Substitutions in an antibody Fv against a Fido domain protein

A tryptophan on a helix, with a lysine and a tyrosine about a turn along, is the landmark of this binding site. The target is a Fido domain-containing protein from a Candidatus Aenigmatarchaeota archaeon, and the binder is an antibody Fv. All structures and outcomes here are computed predictions, and none was measured in an experiment.

Target sequence: MNSEYIISKDQIKWINRKYGGGLRSDAEIESALHLGKGKSAFRKIAYLWRAILVGHPFTDGNKRTALITALTMLKACKIKTGKKVNENLVSGIRKIAGENVTNVNRIERLIRYAVTGD

Starting design: VH: QVQLQESGPGLVKPSETLSLTCTVSGFSISSYYWSWIRQPPGKGLEWIGYINYSGNTNFHSPLKSRVTISVDTSKNQFSLKLSSVTAADTAVYYCAKSGDADDLLRNVARQLDYWGQGTLVTVSS VL: DIQMTQSPSSLSASVGDRVTITCRASENIIYLLAWYQQKQGKAPKLLLYAFGNLEDGVPSRFSGSGSGTDYTLTISSLQPEDFATYFCQHIYIGSQTFGQGTKLEIK

Binder residues are marked VH or VL and numbered sequentially along each chain, without an antibody numbering scheme. Unmarked residues belong to the target.

At the start, VL Ile30, VL Tyr92 and VL Ile93 gather around Trp14, Lys18 and Tyr19. VH Leu104, VH Val108 and VL Phe51 lie along a second helix, which presents Leu67, Ile68 and Leu71 between Arg64 and Lys75. Each trial is compared with the best design so far, called the incumbent.

Trial 1 makes the substitution VL Tyr31Leu in CDR-L1, where the tyrosine rests against Thr72 and Lys75. Predicted binding is reduced, and the tyrosine stays. The variant cannot be placed reliably on the target, so its contacts are unknown. A flat ring may suit this surface better than a branched aliphatic side chain.

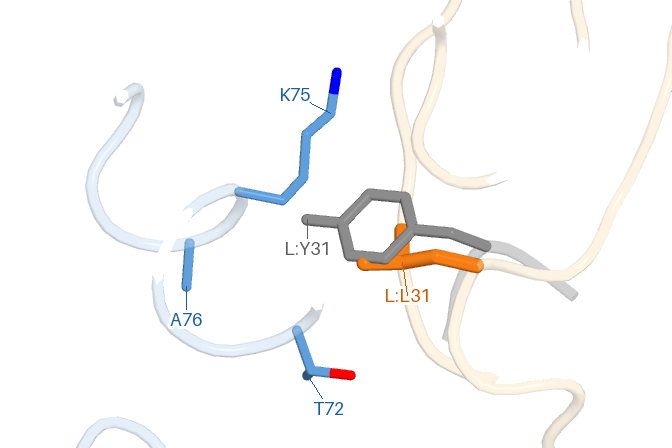
VL Tyr31Leu is shown with the old side chain in gray, the new one in orange, and target residues Thr72, Lys75 and Ala76 in blue. Here and below, any dashes link polar atoms that lie close in one sampled model; the discussion ignores those that don't recur across predictions.

Trial 2 tries VH Val108Leu in CDR-H3. The valine touches Tyr19, Arg64 and Ile68, and its backbone hydrogen bonds to Tyr19. Predicted binding is essentially unchanged, so the incumbent stands. Leucine keeps the hydrogen bond and the contacts with Arg64 and Ile68, but no longer packs against Tyr19. A backbone bond is available to either residue, which probably explains the tolerance.

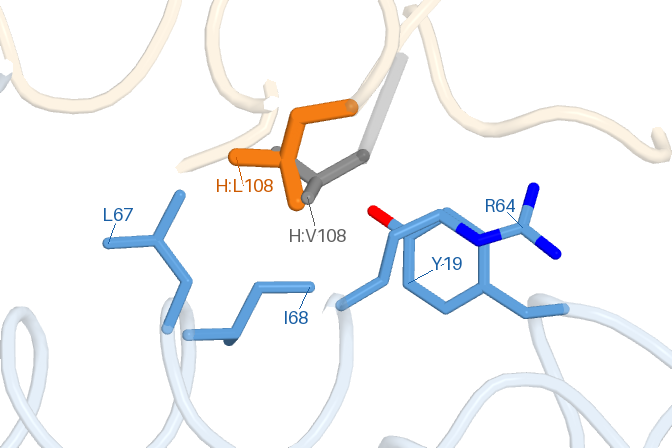
VH Val108Leu is shown among Tyr19, Arg64, Leu67 and Ile68.

Trial 3 combines VH Asp102Ser in CDR-H3 with VL Asn28Ser and VL Tyr31Trp in CDR-L1. The aspartate grazes Arg94, the asparagine grazes Trp14, and the tyrosine lies on Thr72 and Lys75. The variant comes out level in the prediction and is not kept. VH Ser102 has no lasting contact, VL Ser28 still brushes Trp14, and VL Trp31 leans on Lys75. Another aromatic ring seems acceptable at VL 31, although the substitutions could be offsetting one another.

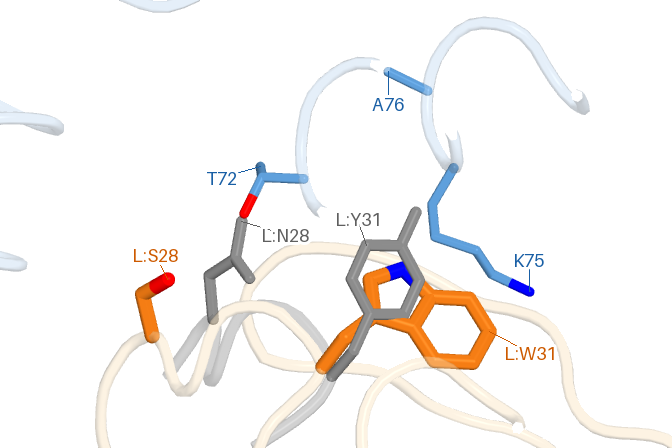
VL Tyr31Trp and VL Asn28Ser are shown, with Thr72, Lys75 and Ala76 of the target.

Trial 4 brings together VH Leu104Ile, VH Leu105Ser and VL Tyr31Arg. In CDR-H3, VH Leu104 sits against Arg64, Leu67 and Val90, and VH Leu105 against Asn86; the tyrosine meets Thr72 and Lys75. This design is predicted to bind far worse and is dropped. No dependable complex emerges. Isoleucine branches closer to the backbone, serine gives up nonpolar surface, and arginine brings positive charge near Lys75, so any of them could contribute.

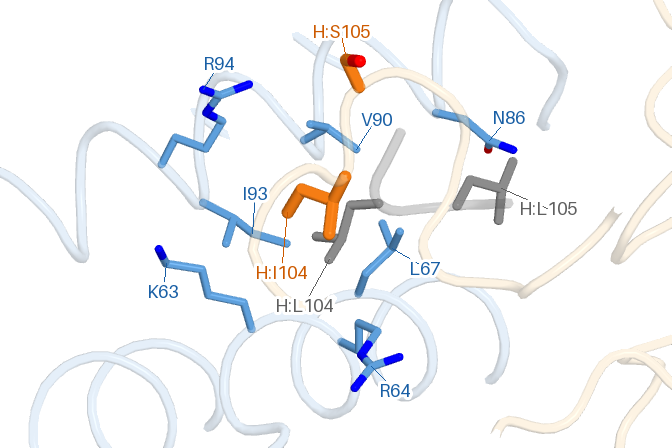
VH Leu104Ile and VH Leu105Ser are shown with target residues including Arg64, Leu67, Asn86 and Val90.

Trial 5 tests VL Phe51Glu in CDR-L2. The phenylalanine covers Ile68, Leu71 and Thr72, while its backbone hydrogen bonds to Lys75. The predicted effect is strongly negative, and phenylalanine is retained. The variant's position on the target is uncertain. Although a lysine is nearby, glutamate would face a largely nonpolar patch, where stripping water from its charge is probably costly.

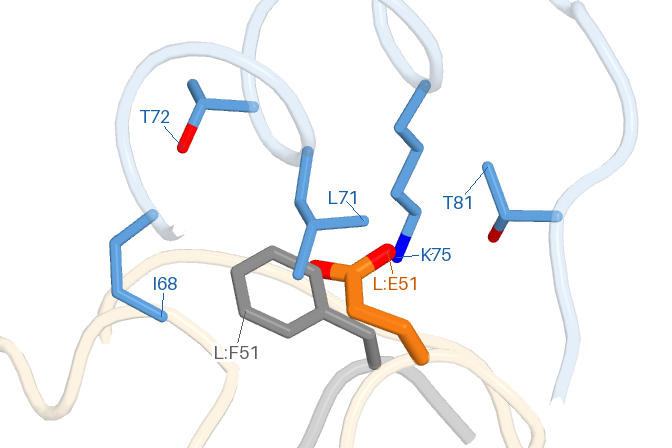
VL Phe51Glu is shown beside Ile68, Leu71, Thr72 and Lys75.

Trial 6 makes VL Tyr92Ile in CDR-L3, where the tyrosine lies against Trp14 and Lys18. Predicted binding is improved, and this design becomes the incumbent. Isoleucine touches the same residues, so the contacts alone do not explain the gain. A more compact nonpolar side chain may fit more easily beside the tryptophan ring and the lysine's carbon chain.

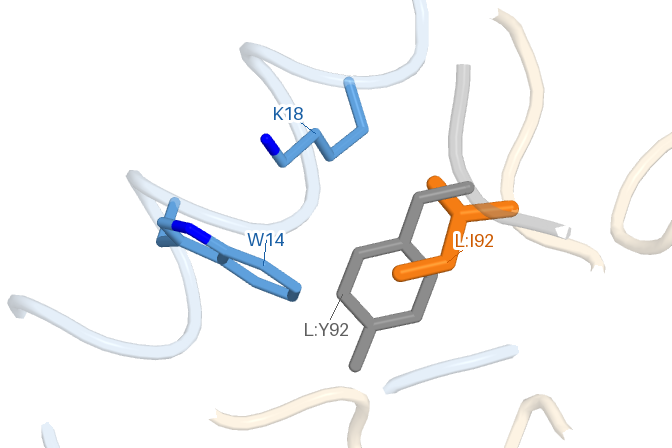
VL Tyr92Ile is shown next to Trp14 and Lys18.

Trial 7 combines VH Asp102Gln, VL Leu32Lys in CDR-L1 and VL Asn53Gln in CDR-L2. In the incumbent these positions make only glancing contacts: the aspartate with Arg94, the leucine with Tyr19 and Ile68, and the asparagine with Thr81, Gly82 and Asn86. The variant comes out far behind in the prediction and is discarded. It has no trustworthy placement. A lysine charge near Ile68 is one plausible cause, but the trial does not isolate it.

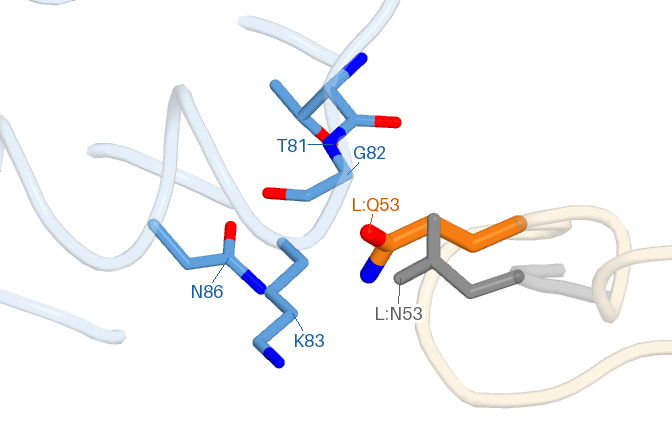
VL Asn53Gln is shown with Thr81, Gly82, Lys83 and Asn86.

Trial 8 introduces VH Asp102Tyr, VH Leu104Gln and VL Phe51Ile. The aspartate skims Arg94, and the leucine nestles among Lys63, Arg64, Leu67, Val90 and Ile93. The phenylalanine meets Ile68, Leu71 and Lys75. Together the substitutions are predicted to diminish binding greatly, and none is carried forward. The modelled complex is too uncertain to read. A polar amide in the leucine's hydrophobic niche and the loss of the phenyl ring are both reasonable suspects.

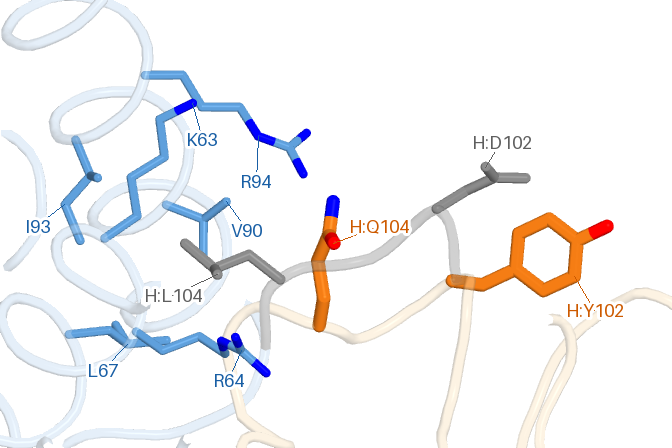
VH Leu104Gln and VH Asp102Tyr are laid onto the earlier design's pose, with Arg64, Leu67, Val90, Ile93 and Arg94.

Trial 9 tries VH Leu105Arg, replacing a leucine that now touches Leu67 and Asn86. The predicted effect is neutral, and leucine remains. Arginine lies against Glu87 and Val90 and forms a salt bridge with Glu87. Elsewhere, Lys83 gains a salt bridge with VL Glu55, along with packing and a hydrogen bond from VL Tyr49 to its backbone. These additions bring no evident benefit, perhaps because charged groups give up favorable interactions with water in order to pair.

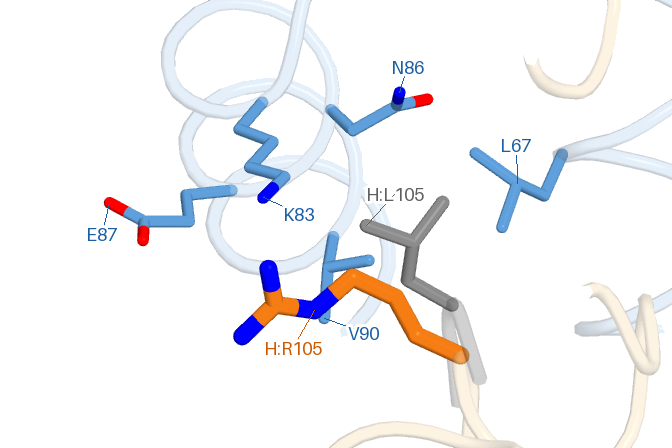
VH Leu105Arg is shown with Leu67, Lys83, Asn86, Glu87 and Val90.

Trial 10 makes VL Ile92Leu, at the position resting on Trp14 and Lys18. The variant is predicted to bind about as well as the incumbent, which keeps its isoleucine. Leucine reaches the same partners, suggesting that the exact branching of a medium aliphatic side chain matters little here.

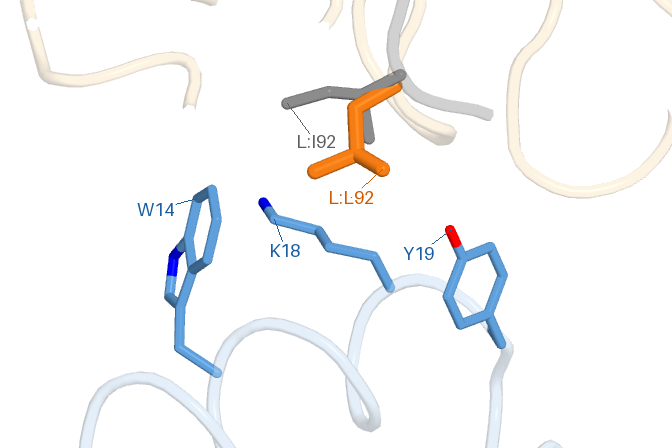
VL Ile92Leu is shown near Trp14, Lys18 and Tyr19.

Trial 11 tests VL Phe51Met, where the ring spans Ile68, Leu71 and Lys75. The variant comes out behind in the prediction and is set aside. Methionine preserves the backbone hydrogen bond to Lys75 but packs only against Leu71. Hydrophobic character alone therefore seems insufficient: a broad, rigid ring probably covers this helix face better than a slender, flexible chain.

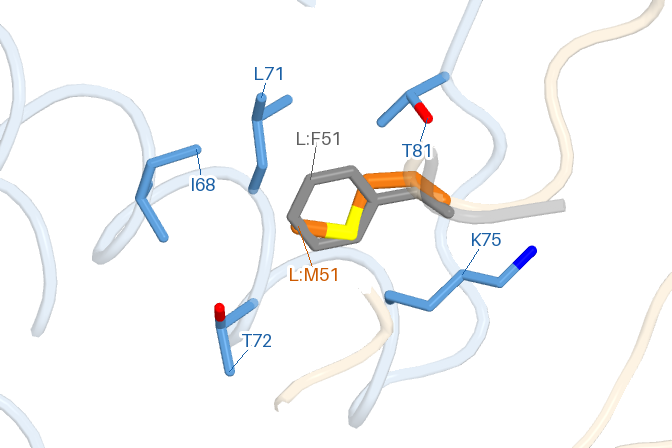
VL Phe51Met is shown beside Ile68, Leu71, Thr72 and Lys75.

Trial 12 makes VL Ile30Val in CDR-L1, where isoleucine contacts Trp14 and Ile15. Predicted binding is about the same, so the incumbent holds. Valine maintains that packing, which suggests that isoleucine's extra carbon contributes little.

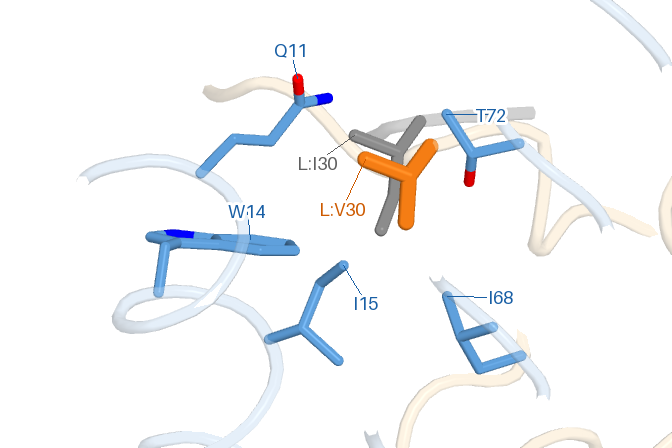
VL Ile30Val is shown with target residues including Trp14 and Ile15.

Trial 13 combines VH Ser98Gly and VH Asp103Asn in CDR-H3 with VL Tyr31His. Neither VH residue has a persistent target contact, while the tyrosine rests on Thr72 and Lys75. The combination is predicted to boost binding greatly and becomes the incumbent. VH Gly98 still makes no steady contact, VH Asn103 brushes Arg94, and VL His31 only grazes Lys75.

The larger shifts occur at other positions. VH Asp102 gains a salt bridge with Arg94, and VH Leu105 trades Leu67 for Glu87 and Val90. Packing is lost between VH Val108 and Tyr19, and between VL Ile92 and Trp14. Glycine's backbone freedom or the removal of a neighboring negative charge may let CDR-H3 settle differently, while histidine preserves a ring at VL 31. No single substitution can be credited.

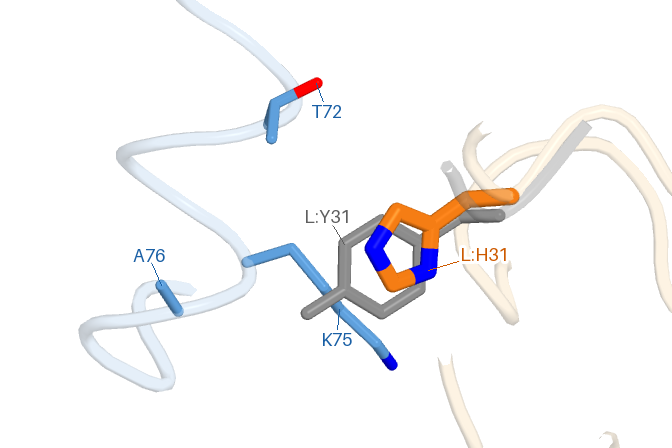
VL Tyr31His is shown with Thr72, Lys75 and Ala76.

Trial 14 tries VH Asp102Arg, replacing the aspartate paired with Arg94. Predicted binding is sharply reduced, and the aspartate stays. The arginine makes only marginal contact with Arg94. VH Leu105 also loses Glu87, VL Glu27 loses a salt bridge with Lys18, and VL Asn28 stops packing against Trp14. In exchange, VL Asp56 pairs with Lys83 and VL Ile92 settles on Trp14 and Lys18. Turning attraction into repulsion is the likely cause. Serine was tolerated here in trial 3, but that incumbent had no such bridge to lose.

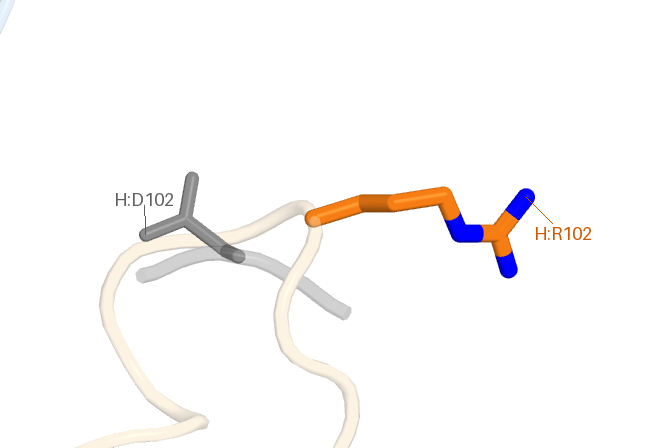
VH Asp102Arg is shown with the old binder laid onto the new pose, and no target residue close enough to draw.

The best design overall is that of trial 13. It carries VH Ser98Gly, VH Asp103Asn, VL Tyr31His and VL Tyr92Ile, has a confidently modelled interface, and is predicted to bind far better than the start.

Final design: VH: QVQLQESGPGLVKPSETLSLTCTVSGFSISSYYWSWIRQPPGKGLEWIGYINYSGNTNFHSPLKSRVTISVDTSKNQFSLKLSSVTAADTAVYYCAKGGDADNLLRNVARQLDYWGQGTLVTVSS VL: DIQMTQSPSSLSASVGDRVTITCRASENIIHLLAWYQQKQGKAPKLLLYAFGNLEDGVPSRFSGSGSGTDYTLTISSLQPEDFATYFCQHIIIGSQTFGQGTKLEIK

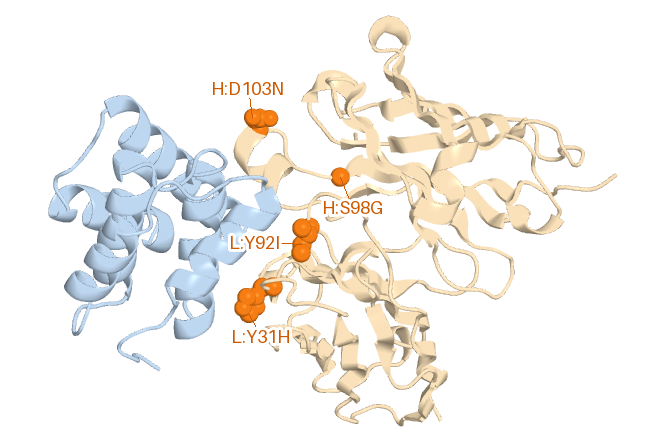
The whole final complex is shown with the target in pale blue, the binder in pale orange, and side chains that differ from the start as orange spheres.

Against this target, the predictions favor a hydrophobic center, with phenylalanine at VL 51 over Ile68 and Leu71. Leucine at VH 104 fills the space by Leu67, Val90 and Ile93, though it was only replaced alongside other substitutions. Aliphatic residues suit the Trp14 and Tyr19 side with some latitude: valine or leucine at VH 108, isoleucine or valine at VL 30, and isoleucine or leucine in preference to tyrosine at VL 92. VH 105 accepts leucine or arginine.

Around that center, the predictions favor an aspartate at VH 102 facing Arg94, with VH Gly98, VH Asn103 and VL His31 taken as a set. They disfavor glutamate or methionine at VL 51, leucine in place of the ring at VL 31, and a positive charge at VH 102. Combinations that put polar side chains at VH 104 or VL 32 also fare poorly in the predictions, although the individual blame remains uncertain.